Biochemist: A helical asparagine on this HEPN domain-containing protein from Halobacteria meets both chains of our antibody Fv.

The target is: MDNSSIEDTLDAVLAEFRIGSGRPETGLEVDDPALLQLRKSCRMLETVRSLQKQNGYYTVIIEASFASIERSIQFYLRENGYIRDGEFVDHRKVYELGENAALYGTDFKEKLVQLWENNRSRTYYREGVGTEENARLMVDLAEQIHRHILQLASRSHECICSGD

The starting antibody is: VH: QVQLVQSGAEVKKPGASVKVSCKASGYTFDDYIMHWVRQAPGQGLEWMGRIVPKNGHTKYAPRLQDRVTMTRDTSTSTVYMELSSLRSEDTAVYYCARIDFPPTLQNYWGQGTTVTVSS VL: DVVMTQSPLSLPVTLGQPASISCKSSQSLSNFSGKSLLNWFQQRPGQSPRRLIYEASKRDSGVPDRFSGSGSGTDFTLKISRVEAEDVGVYYCMQFVNQRVTFGQGTRLEIK

A model of the two together, with the target as the first chain:
């Protein structure tokens, strides 16, 4: 009779993304696309800090830290006109644009791309397994990048990282 | 060969506006930020702002942001700087400049455009 | 806004002697790579500015090796090892943090 409960749920998921009937996440109701990226980065950092209190979530912490890093860089790029409102750019392009915006030099950009393409891919999608030290270092990197970008943009007052 | 060629000298009265052009050649216009810098007689360099030619995004010096507008025409590889509500202290040489940071290391300045504001 | 402060503002130098110009910023100019977003420019009388140094210490193409830059963070120095007559002009430091530019006040180098 009915063997499509999964299909019905998929349809409901797609419908909800079109409609958006639920309450939006607190602190993310902003009209500024660049600021939205900054605040998404803040939420990811808050989440990984919470998960760090619970041993054994290293792969998820690593993935969320990657997302935070990219959101922080995208904030800076959008704030400064390197990415138009509504424009999609893939992950590699984001890191290339960061170099063009003088956030870092070629060696640093290549390390970020290597980290994203090789180490993230192995840890999240392939045979790699995140370690506690990998997770700790990834969180530390994500936090340092986030703070540096806040200082560059003079936007520390817009950060919601402390659970505002 | 890269060249930035600016429009000619202007004489204006206080309260008027001036629009200076800068035509770029010898490189891919859309790929590089263009700055505007001015220099009043006997004074130092003052950054006015910059434009990203690919999408027209601008940033202006806070002192000037109420009076300056920068635009570009990608079809002619030309940037424009318009300064309104001119005052005598706006008398200056106005430069367009492409000032790159690594990995691109180019640095080119236009010849300058003298704008004189006098009653 | 980042404030750039140069000293001295006037620098008379004997031909063939060294010259040193200081530039201080109100905040760090370092990017993620630890490179300082600090340029030095020379403007000879009657000419457009010319970049001498980028990333605080690297000479631009065609710049004589008697020019050198040093410093990081907030304190930067331009040195000329042996001043020549063609070095007369005004020297500016320039920063480019957050896609905004600030020039120092300029240092006028003259042969005494």
């Amino acid at each position: 009779m009915d063997n499509s409960s999964i299909e019905d749920t998929l349809d409901a998921v797609l419908a909800e993304f079109r409609i958006g009937s639920g309450r939006p996440e607190t602190g993310l109701e902003v009209d500024d696309p660049a600021l939205l990226q900054l605040r998404k980065s803040c939420r990811m950092l808050e989440t990984v800090r919470s998960l760090q209190k619970q041993n054994g979530y290293y792969t998820v912490i690593i993935e969320a830290s990657f997302a935070s890093i990219e959101r922080s860089i995208q904030f800076y790029l959008r704030e400064n006109g390197y990415i138009r409102d509504g424009e999609f750019v893939d992950h590699r392009k984001v890191y290339e644009l960061g170099e063009n915006a003088a956030l870092y030099g070629t060696d640093f950009k290549e390390k970020l791309v290597q980290l994203w393409e090789n180490n993230r891919s192995r840890t999240y999608y392939r045979e790699g397994v995140g370690t506690e030290e990998n997770a700790r270092l990834m969180v530390d990197l994500a936090e340092q990048i986030h703070r540096h970008i806040l200082q560059l943009a003079s936007r520390s007052h817009e950060c919601i990282c402390s659970g505002d | 060969q890269v060249q930035l060629v600016q429009s000619g000298a202007e004489v204006k009265k206080p309260g008027a506006s001036v629009k200076v052009s800068c035509k770029a050649s010898g490189y891919t216009f859309d790929d590089y930020i263009m700055h505007w810098v001015r220099q009043a007689p006997g004074q130092g360099l003052e950054w006015m702002g910059r434009i990203v030619p690919k999408n027209g995004h601008t940033k202006y010096a806070p002192r000037l942001q109420d009076r300056v507008t920068m635009t570009r025409d990608t079809s002619t590889s030309t940037v424009y700087m318009e300064l309104s509500s001119l005052r005598s202290e706006d008398t200056a040489v106005y430069y367009c400049a492409r000032i790159d940071f690594p990995p691109t290391l180019q640095n080119y300045w236009g010849q300058g455009t003298t704008v004189t504001v006098s009653s | 806004d980042v404030v750039m402060t140069q000293s001295p503002l006037s620098l008379p130098v004997t031909l063939g002697q060294p010259a040193s110009i200081s530039c201080k910023s109100s905040q760090s100019l370092s990017n993620f790579s630890g490179k300082s977003l600090l340029n030095w420019f020379q403007q000879r009388p009657g000419q457009s500015p010319r970049r001498l140094i980028y990333e605080a210490s690297k000479r631009d193409s065609g710049v004589p090796d008697r020019f050198s830059g040093s410093g990081s963070g907030t304190d930067f120095t331009l040195k000329i090892s042996r001043v020549e007559a063609e070095d007369v002009g005004v020297y500016y430091c320039m920063q480019f943090v957050n896609q905004r530019v600030t020039f120092g006040q300029g240092t006028r180098l003259e042969i005494k």

How should I read the variants?

Structural biologist: Structures and binding effects alike are computed, not measured. Antibody residues carry H: for heavy or L: for light, numbered sequentially along each chain; target residues have no prefix. Each variant is built on and compared with the parent, the best design so far.

Biochemist: What does L:p.Ser30Leu do? This CDR-L1 serine hydrogen-bonds to His148 through its backbone.

Structural biologist: It is favored by the calculation and becomes the parent. Leucine keeps that bond, while L:Gln99 gains contact with Tyr76 and L:Asn98 loses contact with Leu152. These shifts do not clearly explain the gain.

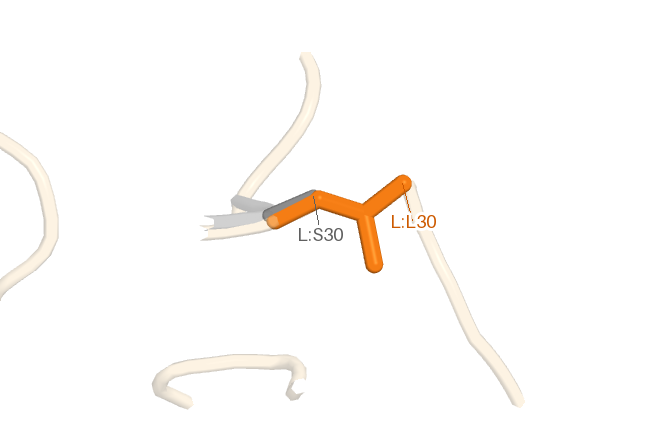
L:p.Ser30Leu, with the old side chain gray and the new orange; target residues, blue in other close-ups, are too distant to appear. Dashes in these pictures mark polar contacts in a single prediction; the text counts only contacts that most of the models share.

Biochemist: And L:p.Asn31Asp? The asparagine bonds to the Ala102 backbone and rests against Leu103.

Structural biologist: The predicted effect is negative, so asparagine stays. Aspartate only grazes the target, probably because it cannot donate a hydrogen bond to a backbone carbonyl.

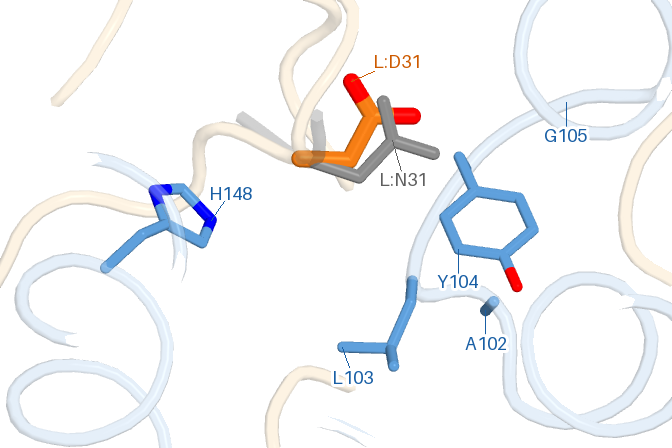
L:p.Asn31Asp beside Ala102, Leu103 and Gly105.

Biochemist: In CDR-H2, H:Asn55 bonds to the Gly81 backbone and touches Arg84. What about H:p.Asn55Thr?

Structural biologist: It is a better predicted binder and is carried forward. Threonine keeps both interactions and also nestles against Gly81, while H:Lys54 gains a salt bridge to Glu87. A compact hydrogen-bond donor seems to suit this loop.

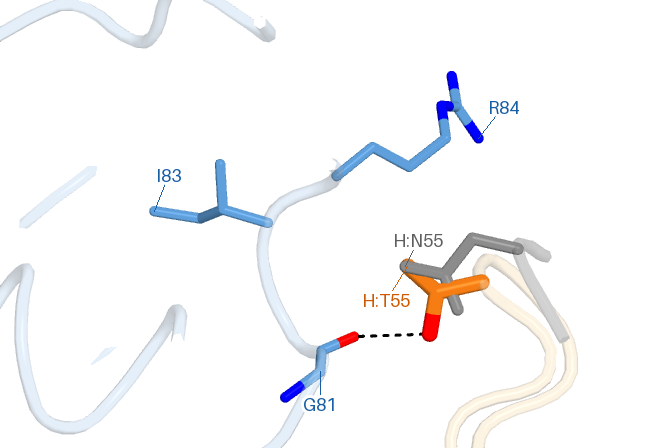
H:p.Asn55Thr with Gly81, Ile83 and Arg84.

Biochemist: What of L:p.Phe32Leu? The phenylalanine sits among Leu103, Tyr104, Phe108, Ile145, His148 and Ile149, bonding backbone to backbone with Leu103.

Structural biologist: The calculation favors it, and leucine joins the parent. All those contacts persist, and L:Asn98 gains a hydrogen bond to Asn80. The smaller side chain may fit this largely hydrophobic pocket more comfortably.

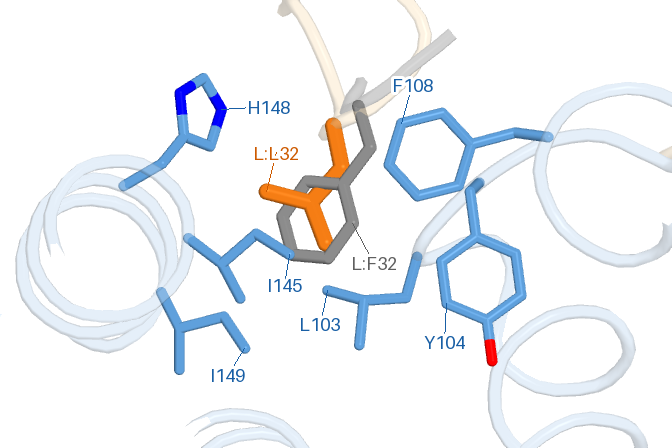
L:p.Phe32Leu among Leu103, Phe108, Ile145 and Ile149.

Biochemist: Take H:p.Phe101Glu/L:p.Asn31Tyr/L:p.Asn98Phe. H:Phe101 touches Ala102, L:Asn31 bonds to that residue's backbone, and L:Asn98 bonds to Asn80 while touching Leu152 and Ala153.

Structural biologist: That is a far poorer predicted binder, so the parent stands. Glutamate still touches Ala102, placing charge against a nonpolar residue. Tyrosine lies along Leu103 to Gly105, and phenylalanine reaches Tyr76 and Glu79, but both asparagine hydrogen bonds vanish, as does that from L:Ser33 to Gly105. Extra packing may not repay those losses, though no edit can be blamed individually.

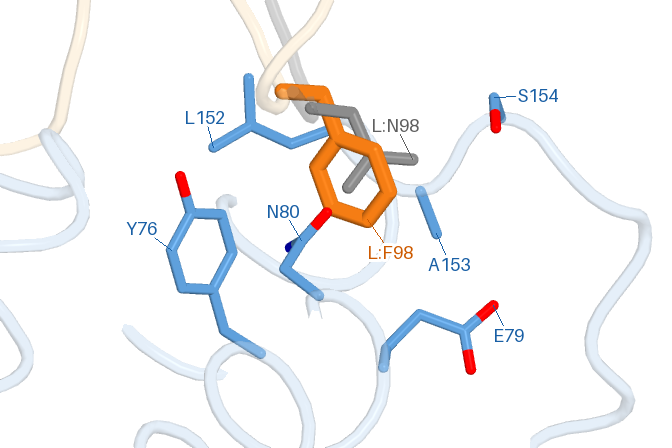
L:p.Asn98Phe near Tyr76, Glu79, Asn80 and Leu152.

Biochemist: How does H:p.Lys54Tyr fare? The lysine pairs with Glu87 and lies against the similarly charged Arg84, to which its backbone bonds.

Structural biologist: Predicted binding is about the same, and the parent is retained. Tyrosine keeps the Arg84 contacts and both touches and hydrogen-bonds to Glu87. Relief from repulsion may offset the lost salt bridge.

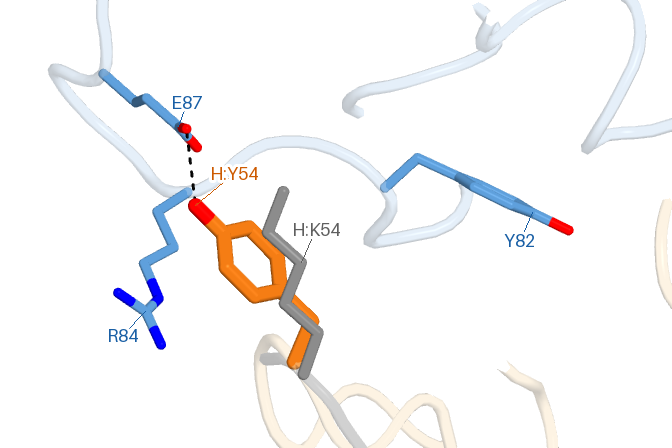
H:p.Lys54Tyr beside Tyr82, Arg84 and Glu87.

Biochemist: And H:p.Lys54Tyr/H:p.Pro102Lys/H:p.Leu105Glu? Besides that lysine by Arg84 and Glu87, it changes a CDR-H3 proline that grazes Glu99 and a leucine without lasting target contact.

Structural biologist: The predicted effect is positive, and all three edits are carried forward. Tyrosine again bonds to Glu87, H:Lys102 lies against Glu99 and Asn100, and H:Glu105 stays free. H:Pro103 leaves Glu99, and L:Gln99 loses its bond to Ala101. Positive charge near Glu99 plausibly helps, but that edit is not isolated.

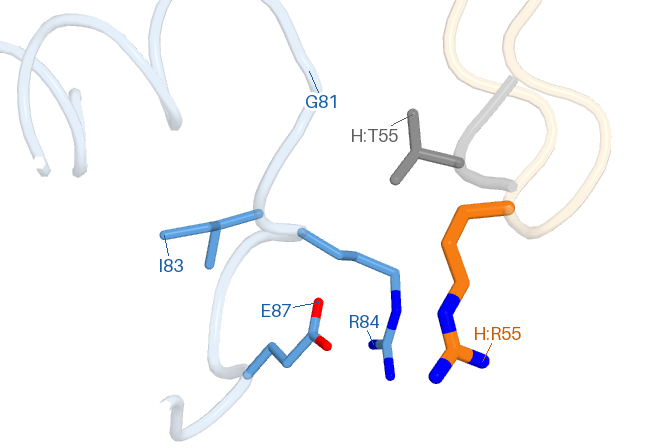
H:p.Thr55Arg with Gly81, Arg84 and Glu87.

Biochemist: One variant comes before that combination, so compare it with the earlier parent, which still has H:Lys54. What about H:p.Arg50Asp/H:p.Thr55Arg/H:p.Pro103Arg? The old arginine bonds to the Asn80 backbone, the threonine to the Gly81 backbone, and the proline touches Glu99.

Structural biologist: It is strongly disfavored by the calculation and is dropped. Both bonds disappear, and H:Arg55 brings positive charge close to Arg84, although H:Arg103 bonds to Asn100. Lost anchoring and repulsion are likely contributors. The parent from here is therefore H:p.Lys54Tyr/H:p.Pro102Lys/H:p.Leu105Glu.

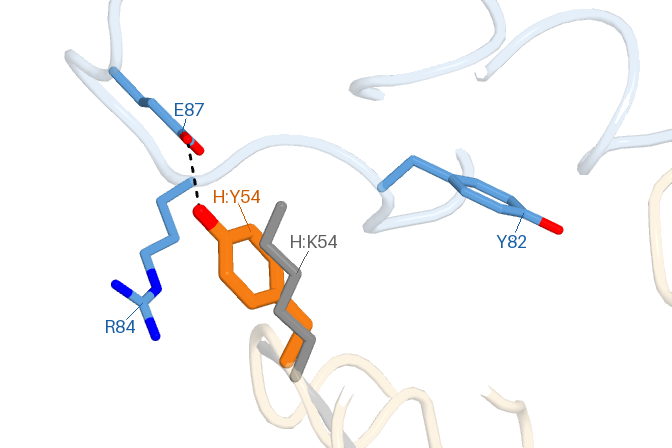
H:p.Lys54Tyr in the combined variant, with Tyr82, Arg84 and Glu87.

Biochemist: What about H:p.Glu105Leu/H:p.Asn107Asp/L:p.Lys35Asn? None of the old residues steadily touches the target.

Structural biologist: The predicted effect is neutral, so the parent stays. L:Asn35 brushes Tyr104 and Gly105, and the others remain unengaged, which probably explains the indifference.

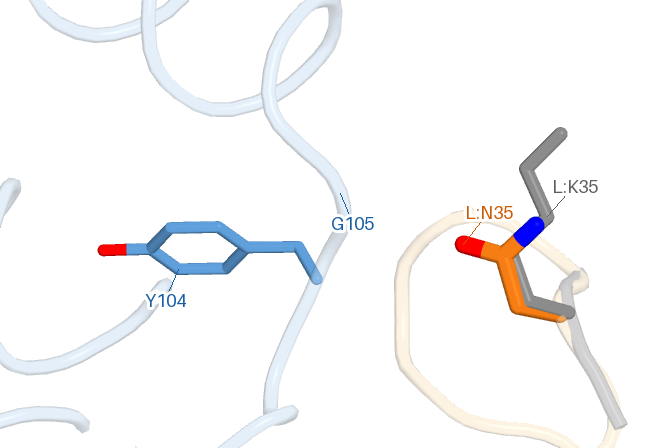
L:p.Lys35Asn near Tyr104 and Gly105.

Biochemist: And L:p.Leu32Phe, returning the ring to the pocket where leucine touches Phe108, Ile145 and their neighbours?

Structural biologist: It is a poorer predicted binder, and leucine remains. Phenylalanine reaches the same residues, but the backbones of L:Leu30 and L:Asn31 lose their bonds to His148. Despite added packing elsewhere, the larger ring may nudge CDR-L1 out of place.

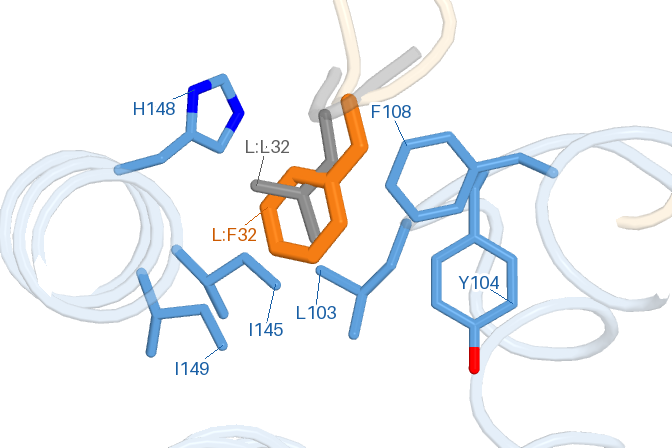
L:p.Leu32Phe among Leu103, Phe108, Ile145 and His148.

Biochemist: H:His57 bonds to the Glu79 backbone and rests on Asn80 and Gly81. What does H:p.His57Tyr do?

Structural biologist: The calculation shows no clear preference, so histidine stays. Tyrosine preserves those interactions and adds packing against Glu79. Either polar ring appears adequate.

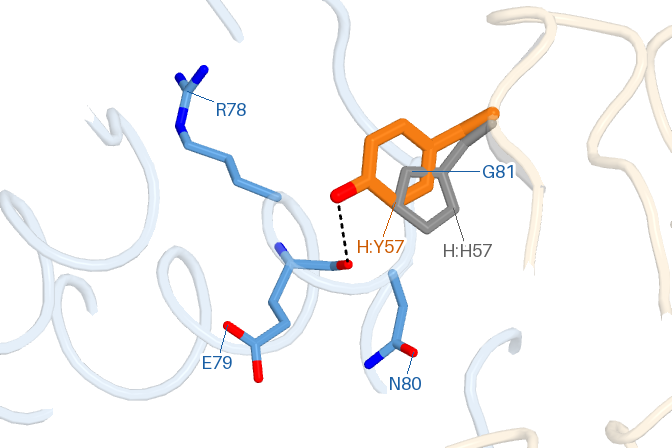
H:p.His57Tyr beside Glu79, Asn80 and Gly81.

Biochemist: How about H:p.Ile33Gly, in CDR-H1? The isoleucine only skims Tyr82.

Structural biologist: Predicted binding is essentially unchanged, and the edit is not kept. Glycine makes no lasting contact, while L:Gln99 regains its bond to the Ala101 backbone. The isoleucine probably contributes little.

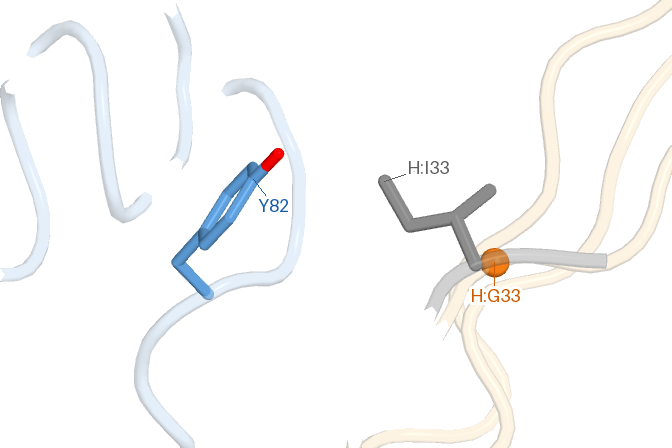
H:p.Ile33Gly near Tyr82.

Biochemist: Consider H:p.Arg50Ser/H:p.Lys102Asn/L:p.Asn98Tyr. The arginine bonds to the Asn80 backbone, the lysine touches Glu99 and Asn100, and the asparagine bonds to Tyr76 and Asn80 beside Leu152 and Ala153.

Structural biologist: The calculation disfavors it, leaving the parent in place. Serine loses hold of the target, H:Asn102 scarcely reaches it, and tyrosine retains only Leu152. Losing hydrogen bonds to Asn80 from both chains may matter, but the effects cannot be separated.

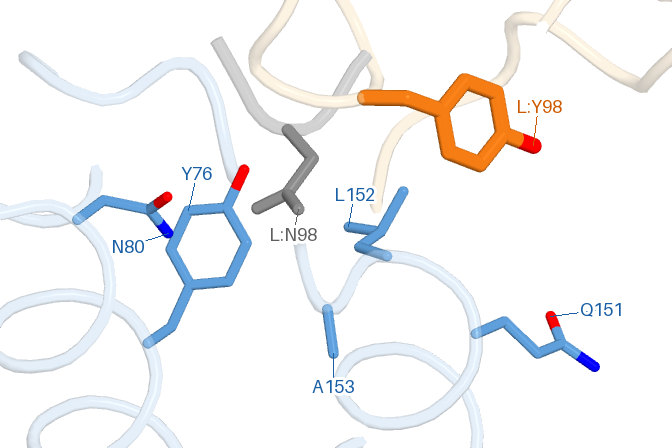
L:p.Asn98Tyr with Tyr76, Asn80 and Leu152.

Biochemist: And H:p.Thr55Leu, replacing the threonine that bonds to the Gly81 backbone and touches Arg84?

Structural biologist: The predicted effect is negative, so threonine stays. Leucine touches Gly81 and Arg84 but lacks the hydrogen bond, and H:Tyr54 loses its bonds to Arg84 and Glu87. Packing alone seems insufficient here.

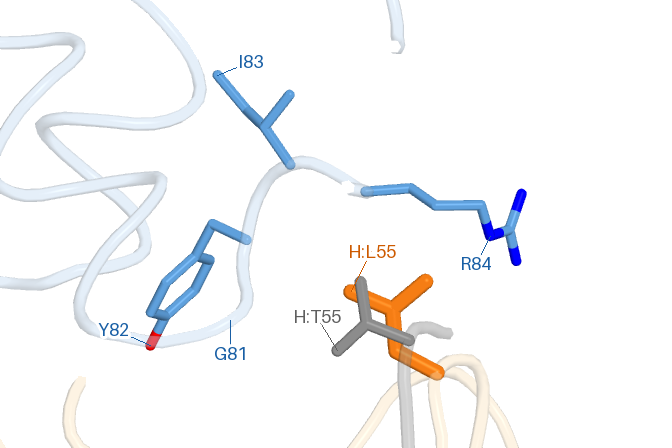
H:p.Thr55Leu beside Gly81 and Arg84.

Biochemist: What of H:p.Val52Tyr/H:p.Phe101Asp/L:p.Asn31Tyr? The valine skims Asn80 and Gly81, the phenylalanine now only brushes Tyr82, Asn100 and Ala102, and the asparagine bonds to Ala102 and His148.

Structural biologist: It is a far poorer predicted binder and is set aside. H:Tyr52 touches Tyr82, H:Asp101 bonds to it, and L:Tyr31 bonds to the Gly105 backbone. However, CDR-L1 loses its bonds to Ala102 and His148, and L:Leu32 leaves Ile149. Disturbing that loop may outweigh the gains, though the heavy-chain edits could contribute.

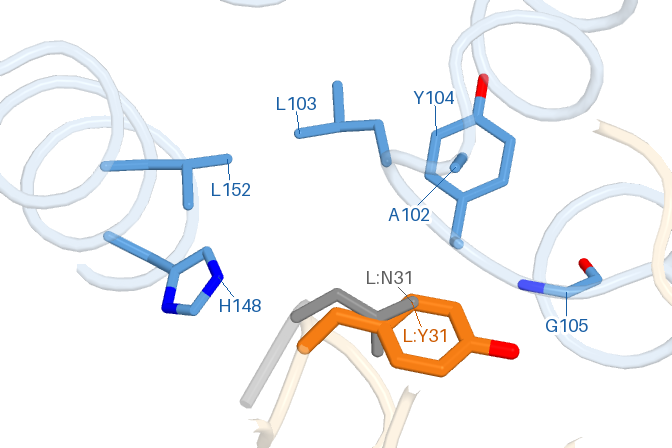
L:p.Asn31Tyr with Ala102, Leu103, Gly105 and His148.

Biochemist: Which design ranks highest overall?

Structural biologist: The one carrying H:p.Lys54Tyr/H:p.Asn55Thr/H:p.Pro102Lys/H:p.Leu105Glu/L:p.Ser30Leu/L:p.Phe32Leu. It is a far better predicted binder than the start, with a confidently modelled interface.

Its sequence is: VH: QVQLVQSGAEVKKPGASVKVSCKASGYTFDDYIMHWVRQAPGQGLEWMGRIVPYTGHTKYAPRLQDRVTMTRDTSTSTVYMELSSLRSEDTAVYYCARIDFKPTEQNYWGQGTTVTVSS VL: DVVMTQSPLSLPVTLGQPASISCKSSQSLLNLSGKSLLNWFQQRPGQSPRRLIYEASKRDSGVPDRFSGSGSGTDFTLKISRVEAEDVGVYYCMQFVNQRVTFGQGTRLEIK

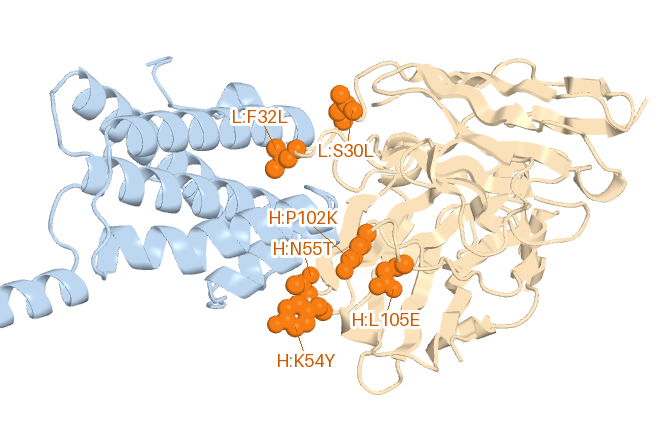
The final complex, with the target pale blue, the antibody pale orange and side chains that differ from the start as orange spheres.

Biochemist: So what does this target want from a binder?

Structural biologist: The predictions favor compact side chains that preserve hydrogen bonds to the target's backbone: asparagine at L:31 for Ala102, and threonine at H:55 for Gly81. In the hydrophobic pocket, they prefer leucine to phenylalanine at L:32.

Around Asn80, the favored design keeps polar partners in H:Arg50, H:Lys59, L:Asn98 and L:Gln99, with histidine or tyrosine at H:57. It also has leucine at L:30, tyrosine at H:54 and lysine at H:102, although the latter two show a predicted gain only within a combination.

The predictions argue against trading hydrogen bonds for bulk, and against aspartate at L:31. More tentatively, because the evidence comes from combined edits, they discourage acids at H:101 and arginine at H:55, next to Arg84.